# Antibody Fv swaps against a winged helix-turn-helix protein

The target was a winged helix-turn-helix domain-containing protein from Gammaproteobacteria.

Target sequence: ITLPRAAYEMLVAFVTNPGEILSRERLLRMLSARRVDNPDLRTVDVLIRRLRHKLRADLLVTQHGEGYFLAADVY

Starting Fv, numbered sequentially along each chain: VH: QVQLVQSGAEVKKPGSSVKVSCKASGGTLRGYSVSWVRQAPGQGLEWMGGIAVVAGRTNYAQKFQGRVTITADESSAYMELSSLRSEDTAVYYCATIPTDTDADAFDYWGQGTLVTVSS VL: DIQMTQSPSTLSASVGDRVTITCRASQNIYDVLAWYQQKPGKAPNLLIYKADDLYTGVPSRFSGSGSGTEFTLTISSLQPDDLATYYCQQAHSGTTFGQGTKVEVK

Predicted starting complex, target first:
């Protein structure tokens, strides 16, 4: 699977924190630390959509009011 | 597309529990989070908690932590509220949000279930 | 907990009026804000999500704006069918509704 650099970095965050809910704000902080273009929450949302399109849609789950997590079942 | 049909009204005594069901018609809950929102007579909306159905992962409002249990399968969601008090008298709604979007808002709502707590 | 405060609590306006309802968050919720309409005896209906995105099928006279801590719902030309109570809702951290704004049509 080919991914843009920012989307790949976000996927790594999910894979290295399996089952953990990553908030939009935490994801934004991770992107901001590695970029100079001052991303915002819309940037996070776009990258989440890209990941869902490249992966199975049911693997990256929205937990309403908390953020996103990678479902533990990766088989 | 999905219609949510809730169980009927209930009258309960203080100290008891109630379990309200929410059934998906014309679809599945698998791709959704289901939340429960209540409304006391003449009052506003109050979120109680929700469940991401595919993962079975729940989150609860602090006010209800310890008294509410939310469960679900592919066709139905359930909310159980224990240790009922008179101030728990309310209409209880289930509502959905797709887990594959960034909208984070409730697009489908059940018709509501009146729970009356009285001695 | 993030508190959401709506104003006004009630308002009365004539058909054709521009109506504005405000919602204030106790802390930054970015754009994670929705607006709902609830008619008496009915479940709420989604109007606006992400502060300014119009939900499918909602009349274009409804619009939302704002970010951070202050948000508005605007009805550009009030119709008789808009008699309802309106709620804002944040989902940035947990989920909290505003107390509601009852709109009466003269």
């Amino acid at each position: 699977i080919t991914l843009p650099r920012a989307a790949y970095e976000m996927l790594v965050a999910f894979v290295t924190n399996p089952g953990e809910i990553l908030s939009r704000e935490r994801l934004l902080r991770m992107l901001s630390a590695r970029r100079v273009d001052n991303p915002d929450l819309r940037t996070v949302d776009v990258l989440i959509r890209r990941l869902r399109h490249k992966l199975r849609a049911d693997l990256l789950v929205t937990q309403h009011g908390e953020g996103y997590f990678l479902a533990a079942d990766v088989y | 597309q999905v219609q949510l049909v809730q169980s009927g009204a209930e009258v309960k005594k203080p100290g008891s529990s109630v379990k309200v069901s929410c059934k998906a018609s014309g679809g599945t809950l698998r791709g959704y989070s289901v939340s429960w929102v209540r409304q006391a007579p003449g009052q506003g909306l109050e979120w109680m908690g929700g469940i991401a159905v595919v993962a079975g992962r729940t989150n609860y409002a602090q006010k209800f932590q310890g008294r509410v249990t939310i469960t679900a399968d592919e066709s139905s969601a359930y909310m159980e509220l224990s240790s009922l008090r008179s101030e728990d008298t309310a209409v209880y709604y289930c509502a959905t949000i797709p887990t594959d979007t960034d909208a984070d808002a409730f697009d489908y709502w059940g018709q509501g279930t009146l729970v009356t707590v009285s001695s | 907990d993030i508190q959401m405060t709506q104003s006004p609590s009630t308002l009365s306006a004539s058909v054709g009026d521009r109506v504005t309802i405000t919602c204030r968050a106790s802390q930054n919720i970015y754009d994670v804000l929705a607006w709902y309409q609830q008619k008496p005896g009915k479940a709420p209906n989604l109007l606006i999500y992400k502060a300014d995105d119009l939900y499918t099928g909602v009349p274009s006279r409804f619009s939302g704006s704002g970010s951070g801590t202050e948000f508005t719902l605007t009805i550009s030309s009030l119709q008789p069918d808009d008699l309802a109570t309106y709620y804002c809702q944040q989902a940035h951290s947990g989920t909290t509704f505003g107390q509601g704004t009852k709109v009466e049509v003269k």

All structures and changes in binding here were computed, and none was measured.

## The heavy-chain CDRs and their light-chain neighbors

Round 1 swapped R to L at heavy-chain position 30, V to F at heavy-chain position 54, and G to V at light-chain position 94. For this binder, the set was predicted to hinder binding. Heavy-chain R30 in CDR-H1 had grazed target D58, heavy-chain V54 in CDR-H2 had rested on target V61, and light-chain G94 in CDR-L3 had shared a backbone hydrogen bond with target G65. The variant could not be placed reliably, so its contacts offered no explanation. The starting design remained the reference, meaning the best design so far.

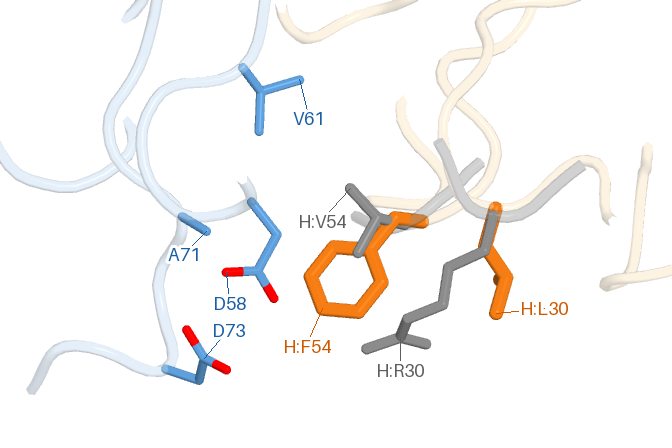
Heavy-chain V to F at position 54 and R to L at position 30, with old side chains gray, new ones orange, and target D58, V61, A71 and D73 blue. Only one of the repeated predictions is pictured each time, with dashes for its possible hydrogen bonds; the discussion ignores those that don't recur across predictions.

Round 2 made two light-chain swaps, V to I at position 32 and S to R at position 93. With these, predicted binding came out about equal to the reference. In CDR-L1, the larger I32 packed against target R24 and L41, where valine had only brushed R24. In CDR-L3, R93 replaced a faint contact with target G65 with a salt bridge to target E25. The heavy chain gained some contacts and lost others, so the effects may have canceled. Neither swap was kept.

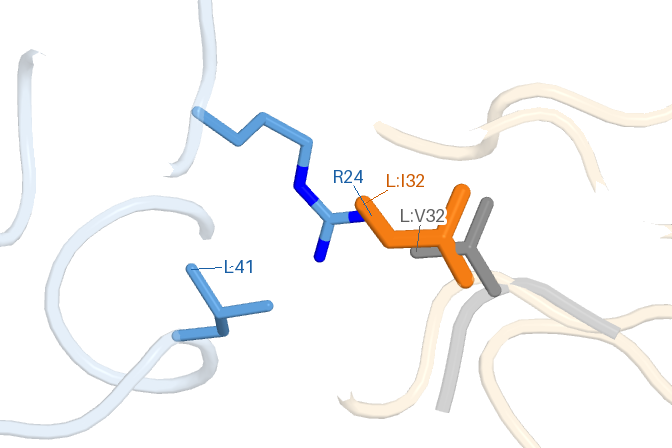
Light-chain V to I at position 32, beside target R24 and L41.

Round 3 tried R to G at heavy-chain position 57 and S to A at light-chain position 93. My read on the prediction: probably a loss in affinity. Heavy-chain R57, in CDR-H2, had hydrogen-bonded to the backbone of target G19 and lain across target I21, Q63 and F69, while light-chain S93 had hardly reached target G65. No dependable pose emerged, and the pair was dropped. I suspected the missing arginine side chain, though this round did not isolate it.

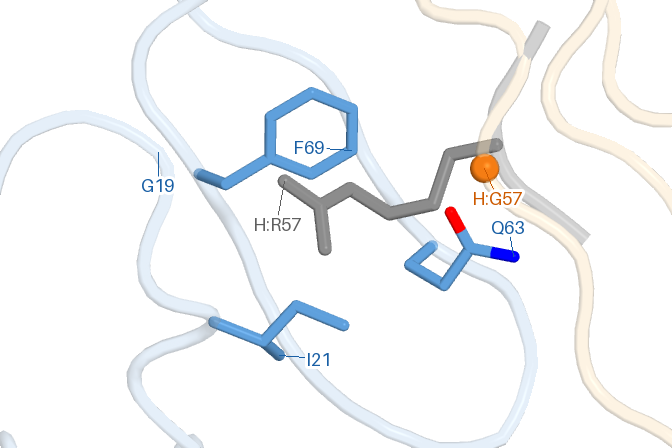
Heavy-chain R to G at position 57, laid onto the earlier design's pose near target G19, I21, Q63 and F69.

Round 4 changed only D to A at heavy-chain position 100. There was reason to expect that this made binding weaker. The CDR-H3 aspartate had only skimmed target R52 and A57, and the variant's placement was uncertain, so contacts did not explain the loss. Perhaps the aspartate supported the loop's shape or complemented nearby positive charge. It stayed.

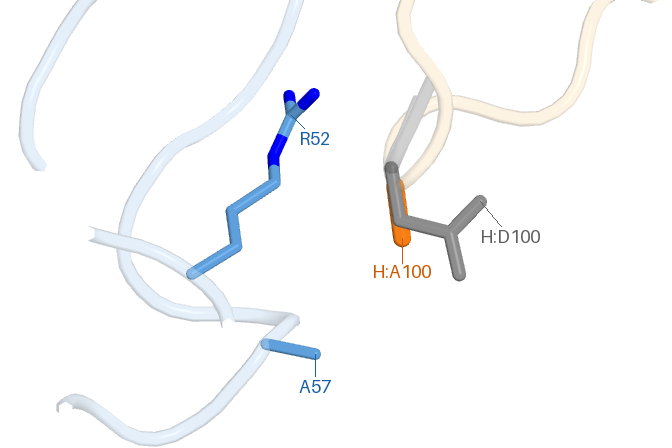
Heavy-chain D to A at position 100, with target R52 and A57.

Round 5 paired A to M at heavy-chain position 52 with Y to I at light-chain position 30. Engineered into the reference, the swaps loosened predicted binding. Heavy-chain A52 had sat in light contact with target V61, T62, Q63 and F69. Light-chain Y30 had hydrogen-bonded to target E25 and leaned on target E25 and L41. Methionine may have been too long for its space, but without a trustworthy pose that remained a guess. Both swaps were discarded.

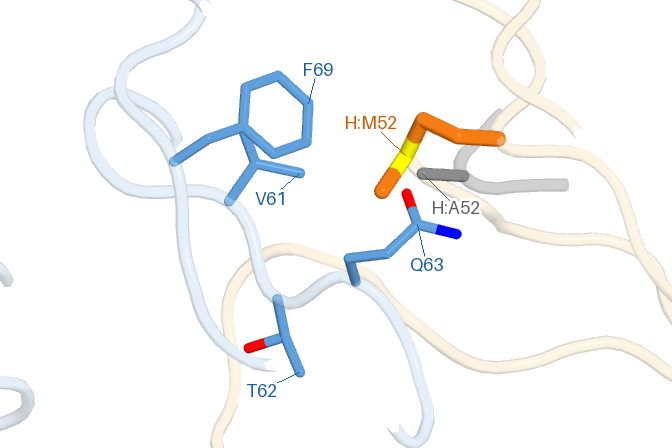
Heavy-chain A to M at position 52, facing target V61, T62, Q63 and F69.

Round 6 swapped D to G at heavy-chain position 104 and Y to Q at light-chain position 30. Following these swaps, computed affinity decreased relative to the reference, which stood. Heavy-chain D104 in CDR-H3 had formed a salt bridge with target R24 and a hydrogen bond with target H64. Glycine had no side chain to supply either, and glutamine lacked the ring that had met target E25 and L41. The modelled complex was too uncertain to show what replaced them.

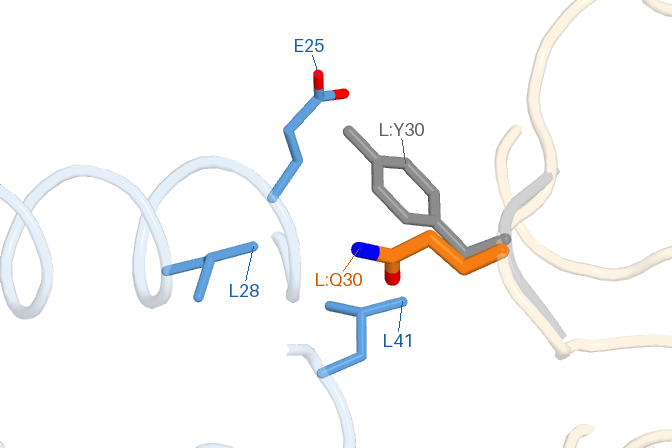
Light-chain Y to Q at position 30, laid onto the earlier design's pose with target E25, L28 and L41.

Round 7 tried D to N at heavy-chain position 104 with G to R at light-chain position 94. For this Fv, the combination was expected to hinder binding. Asparagine kept aspartate's size but not the charge facing target R24, a plausible cost. However, arginine also added bulk and charge where the light-chain backbone had met target G65, and there was no convincing pose to inspect. The reference was unchanged.

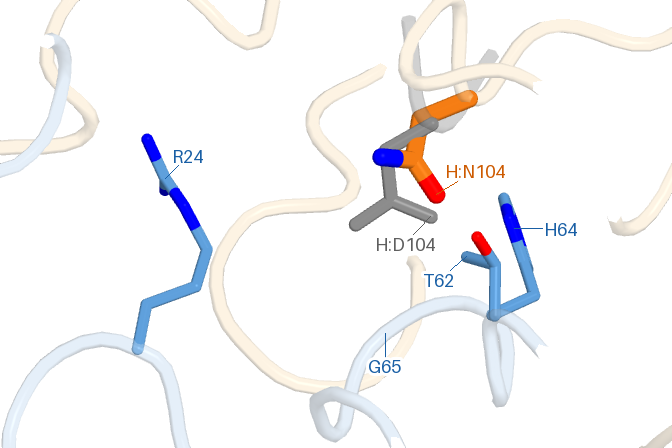
Heavy-chain D to N at position 104, among target R24, T62, H64 and G65.

## The target's helices and adjoining strands

Round 8 combined A to T at heavy-chain position 52, D to E at heavy-chain position 102, and H to F at light-chain position 92. With these, predicted binding came out far stronger than for the reference. Heavy-chain T52 added a hydrogen bond to target Q63 that alanine's methyl group could not make. In CDR-H3, D102 had pressed against the like-charged target D45. The longer E102 still touched it, but also packed against target I48 and formed salt bridges with target R49 and R52. Light-chain F92 traded histidine's hydrogen bond to target E25 for packing against target E25 and L41. No single swap could take the credit, and all three entered the new reference.

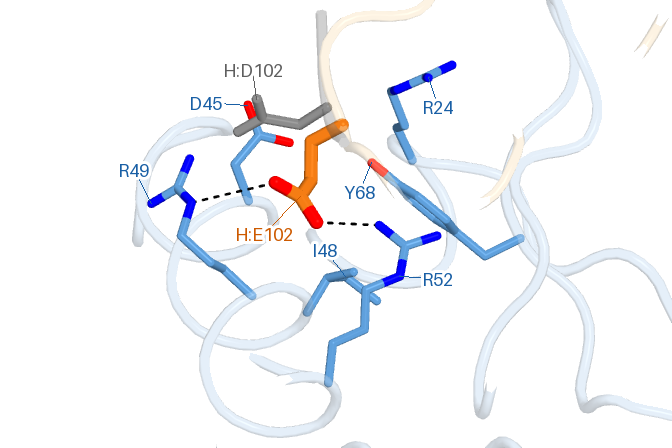
Heavy-chain D to E at position 102, with target D45, I48, R49 and R52.

Round 9 swapped F to Y at light-chain position 92. My read on the modelled result: probably lower affinity. Tyrosine kept the contact with target L41 but rested against target R24 instead of E25. Its hydroxyl gained no hydrogen bond to the target, so it may have shifted the ring without paying for itself. Phenylalanine was retained.

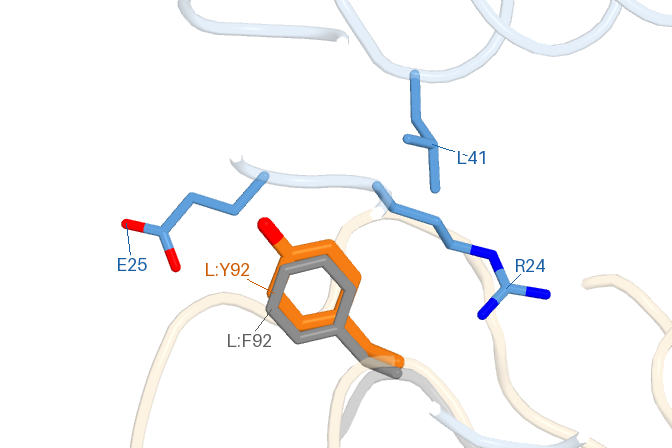
Light-chain F to Y at position 92, beside target R24, E25 and L41.

Round 10 changed R to N at heavy-chain position 57. There was reason to expect much weaker binding from this swap. Asparagine hydrogen-bonded to target Q63, but gave up the bond to the target G19 backbone and the packing across target I21, Q63 and F69. Arginine probably suited this spot because its long stem covered hydrophobic surface while its tip reached the backbone, a reading that also fit round 3. It stayed in the reference.

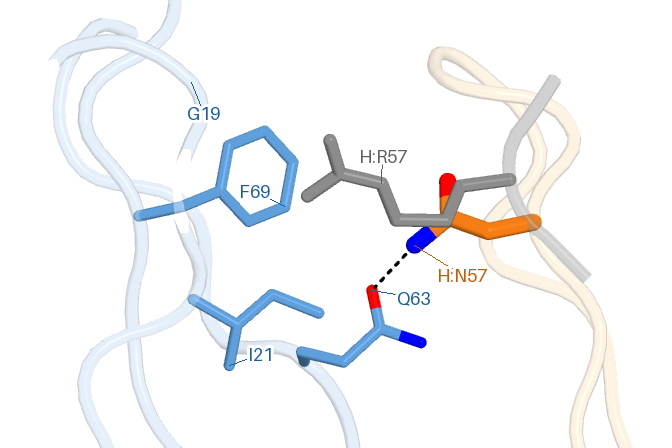
Heavy-chain R to N at position 57, near target G19, I21, Q63 and F69.

Round 11 made two heavy-chain swaps, S to G at position 33 and E to N at position 102. Built into the reference, they were predicted to loosen binding greatly. S33 in CDR-H1 had only grazed target T62, and glycine made no lasting contact. Heavy-chain N102 hydrogen-bonded to target R52, Y68 and the D45 backbone, but lost the salt bridges and the packing against target I48 and R49. Neutral hydrogen bonds seemed a poor substitute, although the glycine may have contributed too. Neither swap was kept.

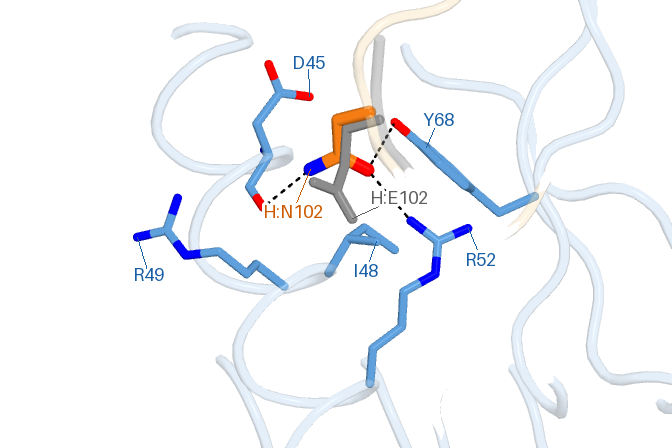
Heavy-chain E to N at position 102, with target D45, I48, R49, R52 and Y68.

## Around target R24 and the H64 loop

Round 12 swapped D to E at heavy-chain position 104. Following this swap, predicted affinity increased over the reference. Glutamate preserved the salt bridge to target R24 and the hydrogen bonds to target H64 and the G65 backbone. It no longer packed against target R24, which gained a hydrogen bond to the backbone of heavy-chain E102. The extra methylene may have let the loop settle more favorably around that arginine. This variant became the reference.

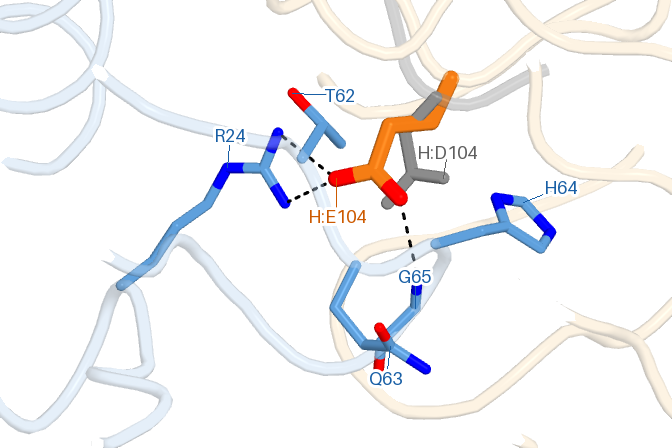
Heavy-chain D to E at position 104, among target R24, T62, H64 and G65.

Round 13 tried Y to S at light-chain position 30 and V to I at light-chain position 32. For this binder, the pair was computed to help binding. Serine touched target L41 as tyrosine had, and isoleucine touched target R24 as valine had, so these contacts did not explain the gain. Light-chain K50 in CDR-L2 no longer sat close to target R24, which possibly eased repulsion. Both swaps were carried forward.

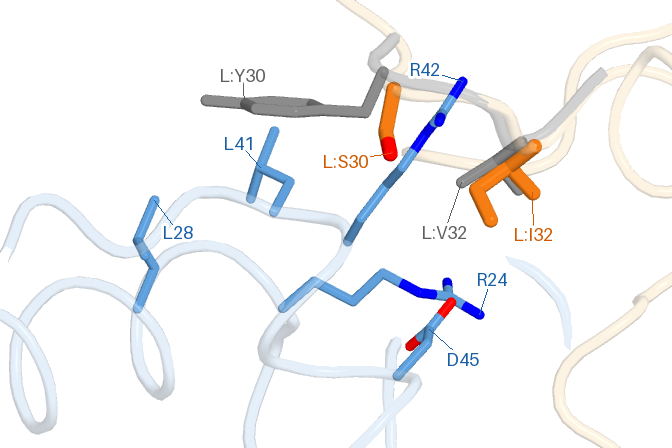
Light-chain Y to S at position 30 and V to I at position 32, with target R24, L28 and L41.

Round 14 swapped A to G at light-chain position 91 and G to L at light-chain position 94. With both, modelled binding came out stronger than for the reference. Light-chain position 91 still only brushed target R24, H64 and G65, and light-chain L94 kept the backbone hydrogen bond to target G65. The contacts left the gain unexplained, but showed that this bond did not require glycine on the binder's side. Both swaps joined the reference.

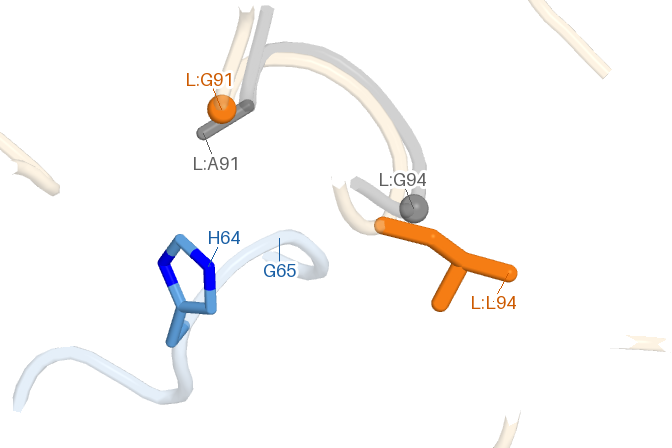
Light-chain A to G at position 91 and G to L at position 94, beside target H64 and G65.

## The helix carrying target D45 and R52

Round 15 changed only E to D at heavy-chain position 102. My read on this prediction: probably a large loss in affinity. Aspartate kept the salt bridge to target R49 but lost the one to target R52, along with packing against target I48, R49 and Y68. Its charge again sat close to target D45, and the heavy-chain T101 backbone lost its bond to target R52. Since the charge was unchanged, reach looked like the deciding factor. Glutamate stayed.

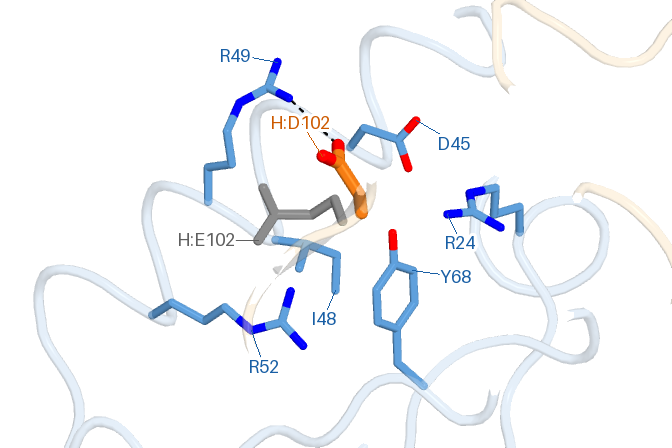
Heavy-chain E to D at position 102, with target D45, I48, R49, R52 and Y68.

## The interface as a whole

The best design came from round 14, with a confidently modelled interface and predicted binding far stronger than at the start. It carried heavy-chain T52, E102 and E104, plus light-chain S30, I32, G91, F92 and L94.

Its sequence: VH: QVQLVQSGAEVKKPGSSVKVSCKASGGTLRGYSVSWVRQAPGQGLEWMGGITVVAGRTNYAQKFQGRVTITADESSAYMELSSLRSEDTAVYYCATIPTDTEAEAFDYWGQGTLVTVSS VL: DIQMTQSPSTLSASVGDRVTITCRASQNISDILAWYQQKPGKAPNLLIYKADDLYTGVPSRFSGSGSGTEFTLTISSLQPDDLATYYCQQGFSLTTFGQGTKVEVK

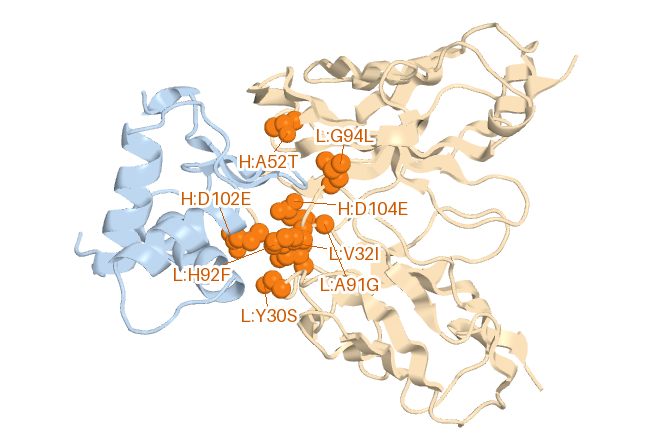
The whole final complex, with the target pale blue, the binder pale orange, and side chains that differ from the start as orange spheres.

The predictions favored long acidic side chains in CDR-H3: glutamate at heavy-chain position 102 to reach past target D45 to R49 and R52, and at heavy-chain position 104 to engage target R24 and H64. They also favored arginine at heavy-chain position 57 across target I21 and F69, phenylalanine over tyrosine at light-chain position 92 by target L41, and aspartate over alanine at heavy-chain position 100. The small polar heavy-chain T52, facing target Q63, and the other light-chain swaps were supported only in combination.

The things to avoid, by the same predictions, were shortening or neutralizing those glutamates, putting a short side chain at heavy-chain position 57, and adding a hydroxyl to the ring at light-chain position 92. Against this target, complementary charge appeared to work best on a side chain long enough to deliver it.